# Side-chain swaps in a minibinder against an L,D-TPase domain protein

The target is a bacterial L,D-TPase catalytic domain-containing protein.

Target sequence: MKSIRLLTVFLISSSFLMTSCSYRNGGQDYAANGYSSQPRNYAERLPQTIASKSKLIVVDPTVHAWGAYSDGQLVKAGPATAGGNWCPDINRSCRTPSGQYRIQSLGSADCKSSIYPKPNGGAPMPYCMFFNGGRALHGSYEVVEANVSHGCVRMEVSDAEWVRHNFAQIGTRVVVKPY

Starting minibinder: MSEEEEFLEILVKAANTEDKDERRELFTKLYKKFPKLAKKIKGSSGNPYYFAKEILKKNPKRSKKVKNPRILSYV

Structure prediction before any mutation:
């Protein structure tokens, strides 16, 4: 009975096999930038399906990705840069507020910030899609895997163009995940 | 080489890199390798491109090496 209960040798072997398989299937082999364990393919950083059937844009700052969902399925994804923990110029946090939002307004390729760079603004925000006051999803040439914006969500310019013209409408849901 | 000089070298390389995935990795390296520099610099506003623009303005030799200045945009 106790020696047979040490059939934990068999169960332990199964546990080791499970652990070994998980390790070999780990996404750490995709960390090409040397500073992240995340896959290079941004779609692989996000759930492939979600329960909601309505159109949704998800921004996940912890994995530096955005994704567009239609009918519960991820239809496009790419890199995202959200707001930073601290902005020295305004001496406060500039994190993109986490929560559920809706697109309030849509801009063209010529959209510009009224605030940045201070004091006069004029920074390009191509294909801006405002979802929280002065905070927007928009195109940028400076999309990085670090959350360092003033609160807007940077996307590659071609991604922002696609979302603006093929996906987003006023009222489209935007979720910024906690970070 | 000083920390600021190395930062500028990587910045110029990133701005001259056409492939957006490679460019993103180079810009990401700036934030990961030089976190103190990114924190301390007035005018960066938590944005390395705004900081880099001020430094490049004061360094005309390196500024001339940037092939596509549109890559150094603001937000």
């Amino acid at each position: 009975m106790k020696s047979i209960r040490l059939l934990t040798v068999f169960l332990i072997s199964s546990s080791f096999l499970m652990t070994s398989c998980s390790y070999r299937n780990g996404g750490q082999d995709y960390a090409a930038n040397g500073y992240s364990s995340q896959p290079r393919n941004y779609a692989e950083r996000l759930p492939q399906t979600i329960a909601s059937k309505s159109k949704l844009i998800v921004v996940d700052p912890t994995v530096h990705a955005w994704g567009a969902y239609s009918d519960g399925q991820l239809v496009k994804a790419g890199p995202a840069t959200a707001g930073g923990n601290w902005c020295p110029d305004i001496n406060r946090s500039c994190r993109t507020p986490s929560g559920q939002y809706r697109i309030q307004s849509l801009g063209s390729a010529d959209c510009k910030s009224s605030i940045y760079p201070k004091p006069n603004g004029g920074a390009p925000m191509p294909y801006c899609m405002f979802f929280n006051g002065g905070r927007a999803l928009h195109g940028s040439y400076e999309v990085v895997e670090a959350n360092v914006s003033h609160g807007c969500v940077r996307m590659e310019v071609s991604d922002a163009e696609w979302v603006r013209h093929n996906f987003a409408q006023i009222g489209t849901r935007v979720v910024v995940k906690p970070y | 080489m000083s920390e600021e000089e190395e930062f500028l070298e990587i910045l110029v390389k990133a701005a001259n890199t056409e492939d957006k995935d490679e460019r993103r990795e180079l810009f990401t390296k700036l934030y990961k390798k030089f976190p103190k520099l990114a924190k301390k610099i007035k005018g960066s506003s938590g944005n390395p491109y705004y900081f880099a623009k001020e430094i490049l303005k004061k360094n005309p030799k390196r500024s001339k090496k940037v092939k596509n200045p549109r890559i150094l945009s603001y937000v």

Every structure and binding outcome here comes from computation, not from experiment.

## 1. Lys29→Glu

The starting design is the first template, the best design so far on which each variant is built. What does Lys29→Glu, in its second helix, do?

Predicted binding is about the same, so the template stays. Lys29 rests against target Tyr35, whereas Glu29 finds no lasting partner, and the pose shifts. The lysine's contact seems dispensable.

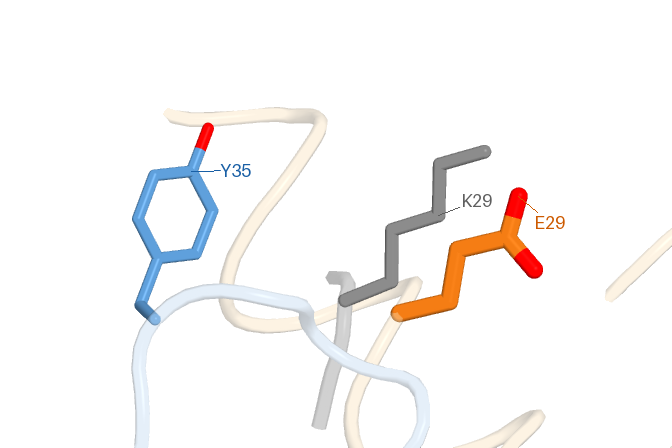
Lys29→Glu is shown with target Tyr35, with the old side chain in gray, the new one in orange and the target in blue. Each close-up shows one of several predicted models, with close polar atoms joined by dashes; only those that persist from model to model count as bonds in the text.

## 2. Thr28→Val and Gly46→His

How does the binder fare with Thr28→Val in helix 2 and Gly46→His in a loop?

It is predicted to bind far worse, and neither swap is kept. Thr28 hydrogen-bonds to the backbone of target Glu145, while Gly46 grazes target Pro88 and Val148. The variant cannot be placed reliably. Valine's lack of a hydroxyl and histidine's bulk are both possible causes.

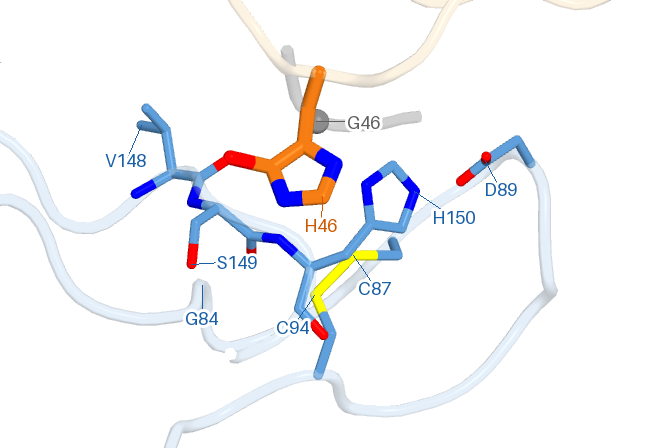
Gly46→His is shown among target residues including Cys87, Asp89, Val148 and His150.

## 3. Gly46→Leu and Tyr50→Trp

What happens when Gly46→Leu is paired with Tyr50→Trp in helix 4?

The prediction hardly changes, and the template stands. Leu46 reaches target Pro117, formerly the partner of Tyr50, while Trp50 makes no steady contact. In the shifted pose, binder Lys32 bonds to the backbone of target Glu145, but binder Ser45 leaves target His150. Gains and losses may cancel.

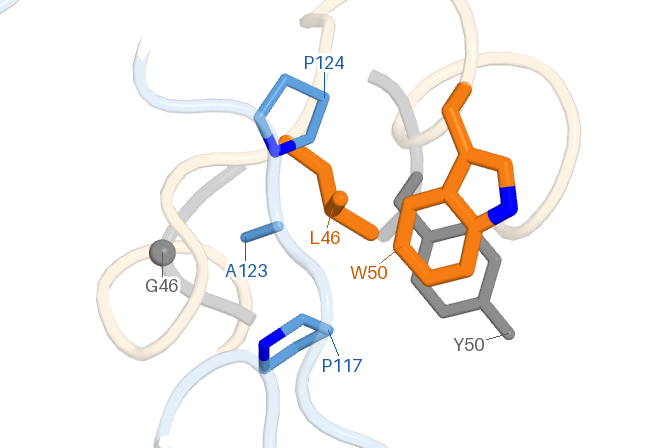
Gly46→Leu and Tyr50→Trp appear with target Pro117, Ala123 and Pro124, with the old binder laid onto the new pose.

## 4. Arg23→Glu

What follows from reversing a charge in helix 2 with Arg23→Glu?

This variant is predicted to bind worse and is dropped. Arg23 only brushes target Tyr141, and the variant has no dependable pose, so the contacts explain little. One possibility is that glutamate is unwelcome near a target surface that carries Glu142 and Glu156.

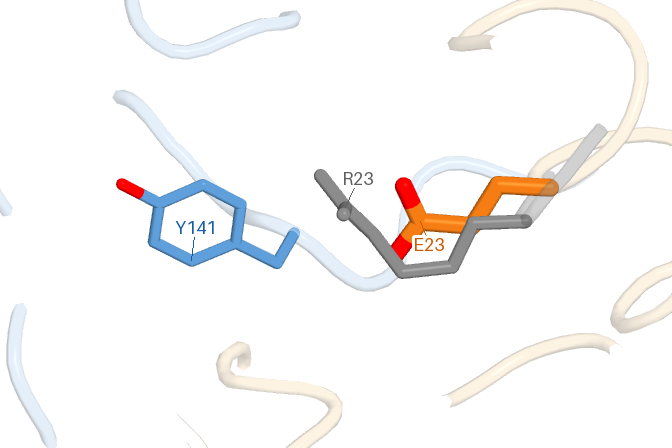
Arg23→Glu is shown with target Tyr141.

## 5. Arg24→Ile and Gly46→Tyr

How do Arg24→Ile in helix 2 and Gly46→Tyr in the loop compare with the template?

With both, the design is predicted to bind worse, so the template remains. Arg24 forms a salt bridge with target Glu156, hydrogen-bonds to target Tyr42 and lies against target Pro79 and Val143. Isoleucine can make neither polar link. No trustworthy pose emerges, however, and a large ring replacing the lightly engaged Gly46 could also contribute.

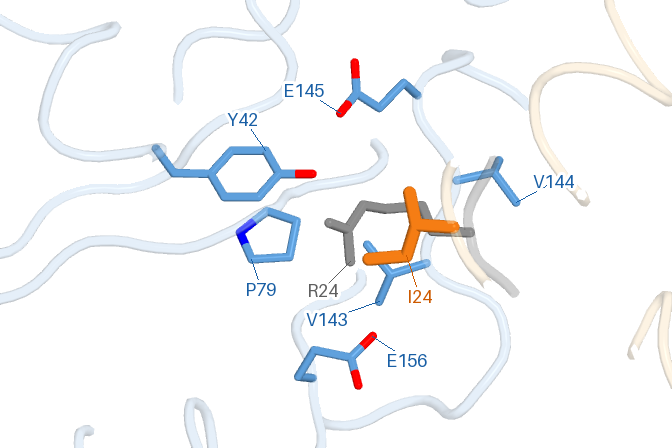
Arg24→Ile is shown with target residues including Tyr42, Pro79, Val143 and Glu156.

## 6. Ala52→Lys and Arg70→Lys

What is the effect of Ala52→Lys in helix 4 together with Arg70→Lys in the C-terminal loop?

The variant is predicted to bind far better and becomes the template. Ala52 has no stable partner, but Lys52 forms a salt bridge with target Glu142. Position 70 skims target Tyr141 with either side chain. As the pose shifts, binder Ser45 and Tyr50 leave target His150 and Pro117, respectively. The new charge pair is a plausible explanation, though neither swap is tested alone.

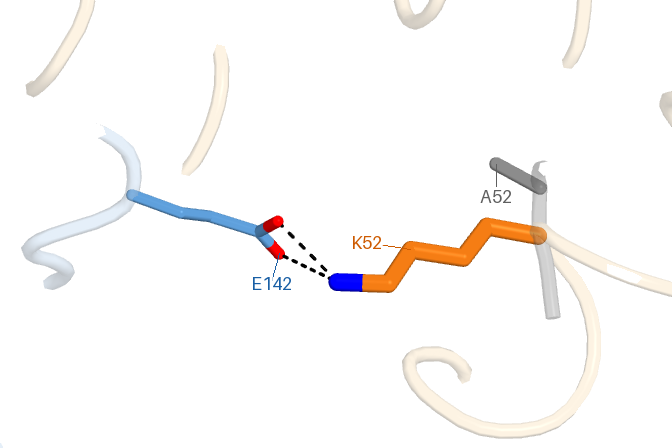
Ala52→Lys is shown with target Glu142.

## 7. Tyr50→Phe

Does removing a hydroxyl from helix 4 with Tyr50→Phe matter?

Predicted binding stays level, and tyrosine is retained. Tyr50 leans on target Pro88, while Phe50 lies along target Cys87, Pro88 and Asp89. In this template the hydroxyl appears unnecessary, and wider contact with that target loop brings no clear benefit.

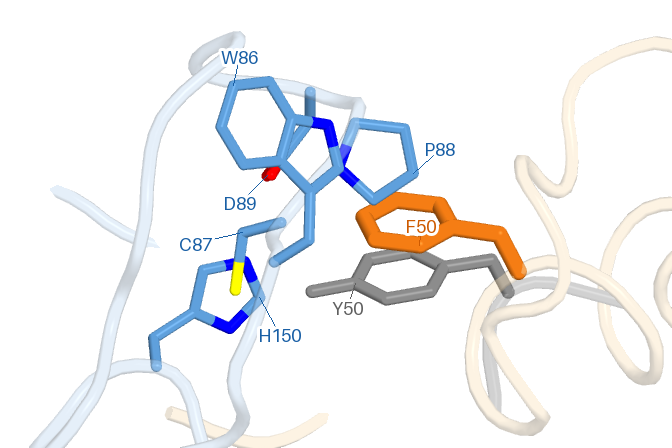
Tyr50→Phe is shown with target Trp86, Cys87, Pro88, Asp89 and His150.

## 8. Lys33→Ala

What comes of shortening a helix 2 side chain with Lys33→Ala?

The variant is predicted to bind about as well, leaving the template unchanged. Lys33 has only a glancing contact with target Tyr35, so alanine probably gives up little. The pose shifts, adding hydrogen bonds from binder Asn47 to target Asp89 and from binder Tyr50 to the backbone of target Lys118, while binder Arg23 slips off target Tyr141.

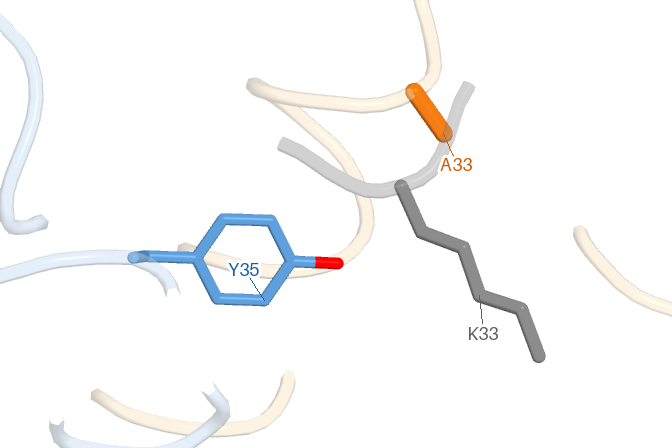
Lys33→Ala is shown with target Tyr35.

## 9. Val75→Asn

How does Val75→Asn, at the binder's C terminus, affect the design?

It is predicted to bind better, and Asn75 joins the template. Both residues hydrogen-bond through their backbone to target Arg154. The shifted pose adds the same Asn47 and Tyr50 bonds that bring no net gain in variant 8, so the contacts do not settle the cause. A polar amide may simply suit this chain end better than valine.

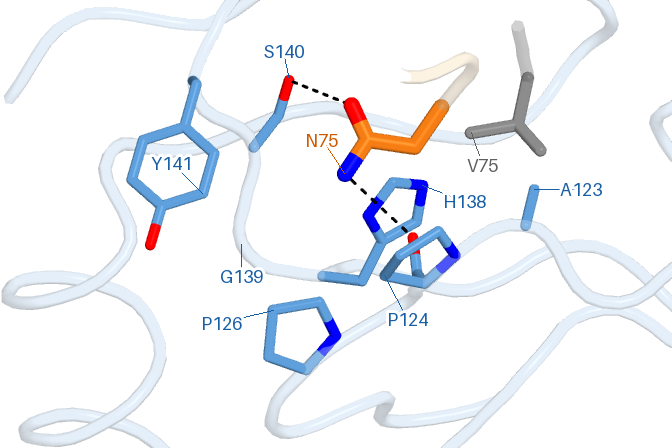
Val75→Asn is shown among target residues including Ala123, Pro124, His138 and Tyr141.

## 10. Lys32→Asn and Asn47→Lys

What if Lys32→Asn in helix 2 accompanies Asn47→Lys in the loop before helix 4?

Predicted binding is far worse, and both swaps are discarded. In the template, Lys32 hydrogen-bonds to the backbone of target Glu145, and Asn47 to target Asp89. The variant's placement is uncertain. Asparagine may be too short for the first bond, or lysine poorly shaped for the second despite its complementary charge.

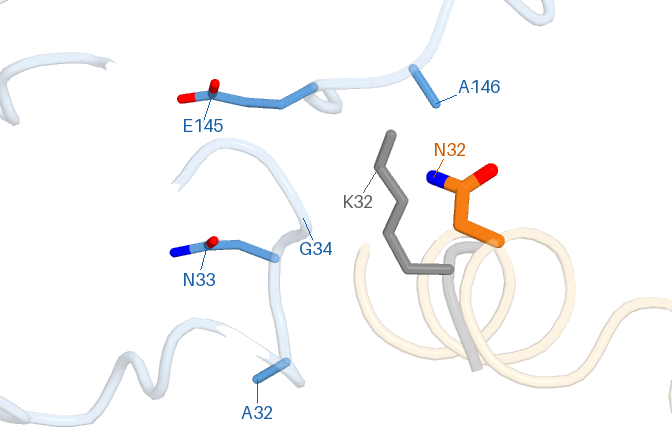
Lys32→Asn appears with target residues including Asn33, Glu145 and Ala146, with the variant laid onto the earlier design's pose.

## 11. Lys70→Asp and Ile71→Tyr

How do the neighboring loop swaps Lys70→Asp and Ile71→Tyr turn out?

The result is predicted to bind better, and both are carried forward. Lys70 and Ile71 each sit against target Tyr141. Tyr71 keeps that contact, while Asp70 only grazes target Tyr141 and Pro124. The pose also adjusts: binder Tyr49 meets target His150, and binder Tyr50 takes over from Asn47 in bonding to target Asp89. Pairing two aromatic rings may help, but the effects of the swaps cannot be separated.

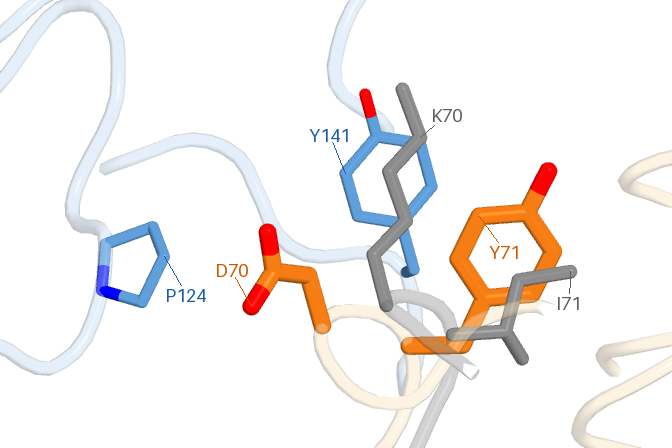
Lys70→Asp and Ile71→Tyr are shown with target Pro124 and Tyr141.

## 12. Arg24→Ile

What does Arg24→Ile do by itself in helix 2 of this template?

The binder is predicted to bind far worse, so arginine stays. Ile24 still touches target Pro79 but loses target Tyr42, Val143 and Glu156. Binder Arg23 picks up a salt bridge to that glutamate in the shifted pose, without rescuing the design. The site appears to need arginine's combination of reach, charge and hydrogen bonding.

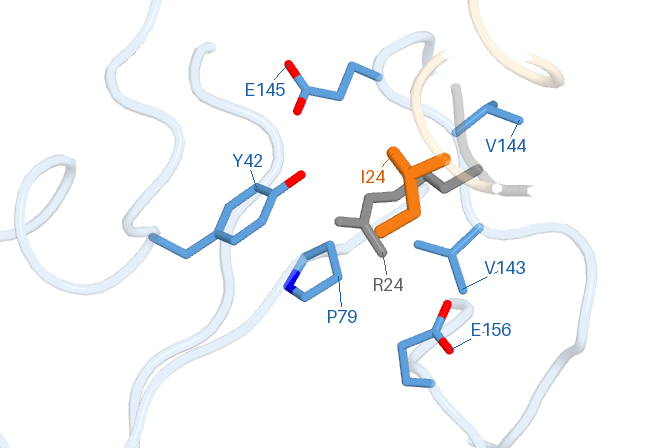
Arg24→Ile is shown with target Tyr42, Pro79, Val143, Val144, Glu145 and Glu156.

## 13. Arg24→Met and Asn75→Gln

Where does Arg24→Met, combined with the terminal swap Asn75→Gln, leave the binder?

It is predicted to bind far worse, and the template holds. Met24 keeps the nonpolar contacts with target Pro79 and Val143 but has no link to target Tyr42 or Glu156. Gln75 retains asparagine's partners and adds target Met125, His138 and a bond to the backbone of target Pro124. Given variant 12, losing arginine's polar links is the likelier cause, although glutamine's own effect is unknown.

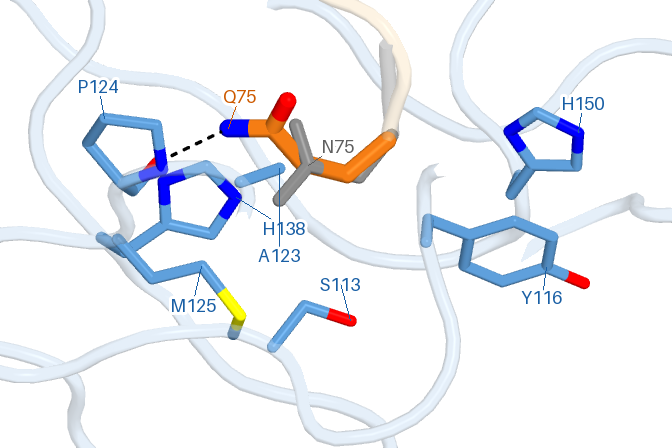
Asn75→Gln is shown with target residues including Tyr116, Ala123, Pro124, Met125 and His138.

## 14. Phe27→Ser and Asn47→Trp

What results from Phe27→Ser in helix 2 plus Asn47→Trp in the loop?

This variant is predicted to bind worse and is set aside. Phe27 covers target Glu142 and Val144, which the small serine scarcely reaches. Asn47 lies against target Val148, whereas Trp47 finds no consistent partner. The pose shifts, and lost packing at either position could be responsible.

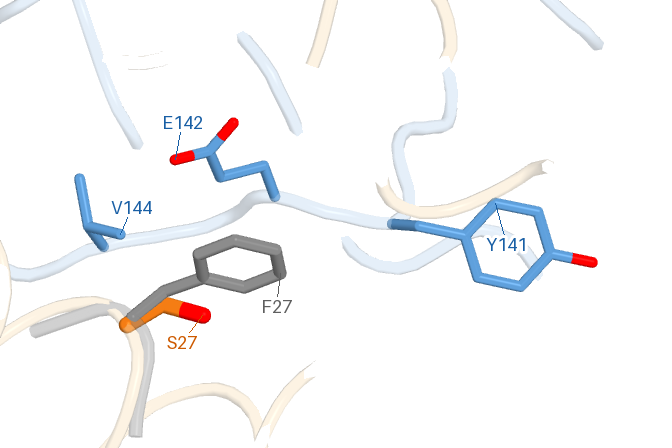
Phe27→Ser is shown with target Tyr141, Glu142 and Val144.

## 15. Arg23→Glu and Glu25→Phe

How does the design respond to Arg23→Glu and Glu25→Phe, both in helix 2?

Far worse binding is predicted, and neither is adopted. In this template Arg23 lies against target Tyr141 and hydrogen-bonds to its backbone, while Glu25 forms a salt bridge with target Arg40. The variant has no reliable pose to inspect. Arg23→Glu is unfavorable alone in variant 4, and removing the charge at position 25 may add to the cost.

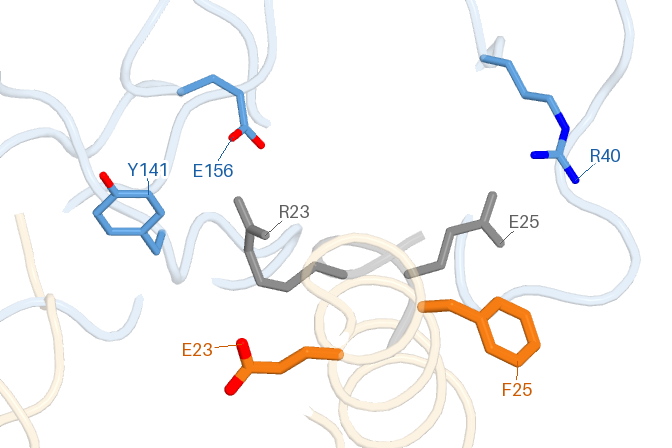
Arg23→Glu and Glu25→Phe appear with target Arg40, Tyr141 and Glu156, with the variant laid onto the earlier design's pose.

## 16. Tyr31→Phe

Does removing a hydroxyl from helix 2 with Tyr31→Phe matter?

Yes, the variant is predicted to bind far worse, and Tyr31 is kept. Phenylalanine preserves the ring's contacts with target Val144 and Val148 but loses target Glu142, to which tyrosine hydrogen-bonds. The pose shifts, and binder Tyr50 comes away from target Pro88 and Asp89. Unlike the hydroxyl removed in variant 7, this one has a partner and probably helps hold the binder in position.

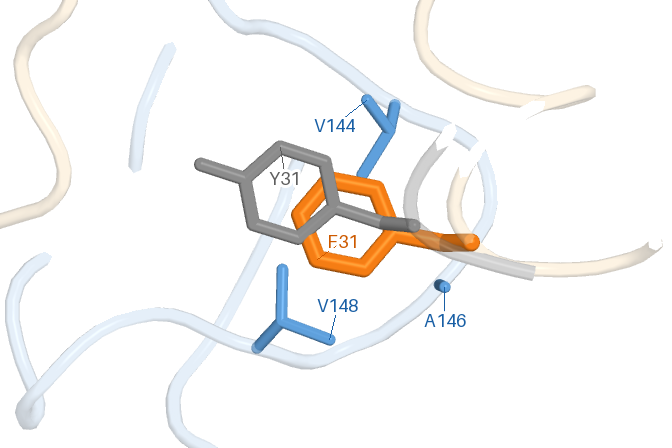
Tyr31→Phe appears with target Val144, Ala146 and Val148, with the old binder laid onto the new pose.

## 17. Glu25→Lys

What is the outcome of the helix 2 charge reversal Glu25→Lys?

With lysine, the design is predicted to bind far worse, so glutamate remains. The salt bridge to target Arg40 gives way to like charges at close range, and the shifted binder loses contacts with target Tyr35, Pro88 and His150. Repulsion in place of attraction is the likely reason.

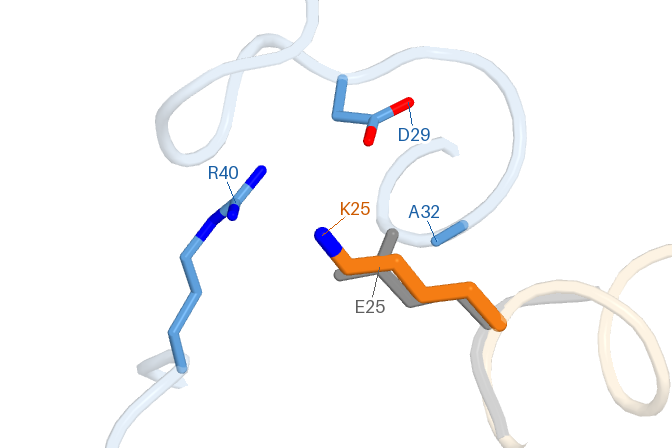
Glu25→Lys is shown with target Asp29, Ala32 and Arg40.

## 18. Phe27→Lys and Tyr50→Thr

What happens with Phe27→Lys in helix 2 and Tyr50→Thr in helix 4?

The variant is predicted to bind far worse and does not replace the template. Phe27 lies on target Glu142 and Val144, and Tyr50 hydrogen-bonds to target Asp89 and His150. After the swaps the binder docks differently, with Lys27 at target Trp86 and Asn91 and Thr50 at target Glu142. One or both rings may be needed to maintain the template's orientation.

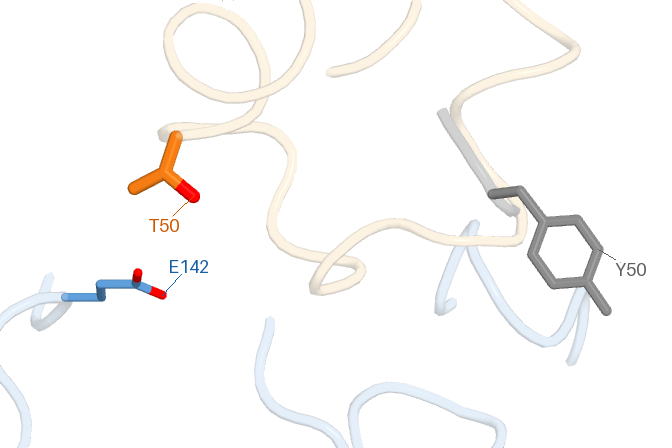
Tyr50→Thr appears with target Glu142, with the old binder laid onto the new pose.

## What this target wants from a binder

The best design is variant 11, which is predicted to bind far better than the start and has a confidently modelled interface. Its net swaps are Ala52→Lys, Arg70→Asp, Ile71→Tyr and Val75→Asn.

Final sequence: MSEEEEFLEILVKAANTEDKDERRELFTKLYKKFPKLAKKIKGSSGNPYYFKKEILKKNPKRSKKVKNPDYLSYN

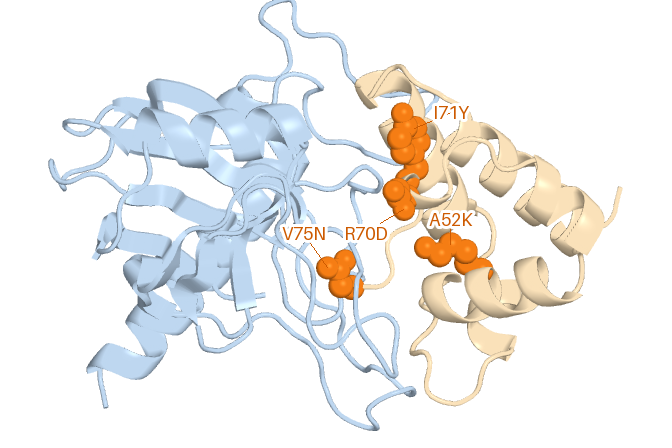
The whole final complex is shown with the target in pale blue, the binder in pale orange and the side chains that differ from the start as orange spheres.

The predictions favor an interface carried by binder helix 2, with polar side chains matched to specific partners. Single swaps give the firmest evidence: Arg24 for target Tyr42 and Glu156, Glu25 for target Arg40, the Tyr31 hydroxyl for target Glu142, and arginine over glutamate at position 23, beside target Tyr141. Paired swaps suggest, less firmly, keeping a ring at position 27 over target Val144, and Thr28 and Lys32 as hydrogen-bond donors to the backbone of target Glu145.

Beyond that helix, the favored designs place Lys52 opposite target Glu142, combine Asp70 with Tyr71 near target Tyr141, and end in Asn75. Binder positions 29 and 33 tolerate the swaps tried, and position 50 accepts other aromatic rings in the earlier templates.

The predictions argue against nonpolar replacements for Arg24, charge reversals at binder positions 23 and 25, and loss of the Tyr31 hydroxyl. Extra contacts elsewhere do not necessarily improve predicted binding, and in these variants they do not make up for losing Arg24.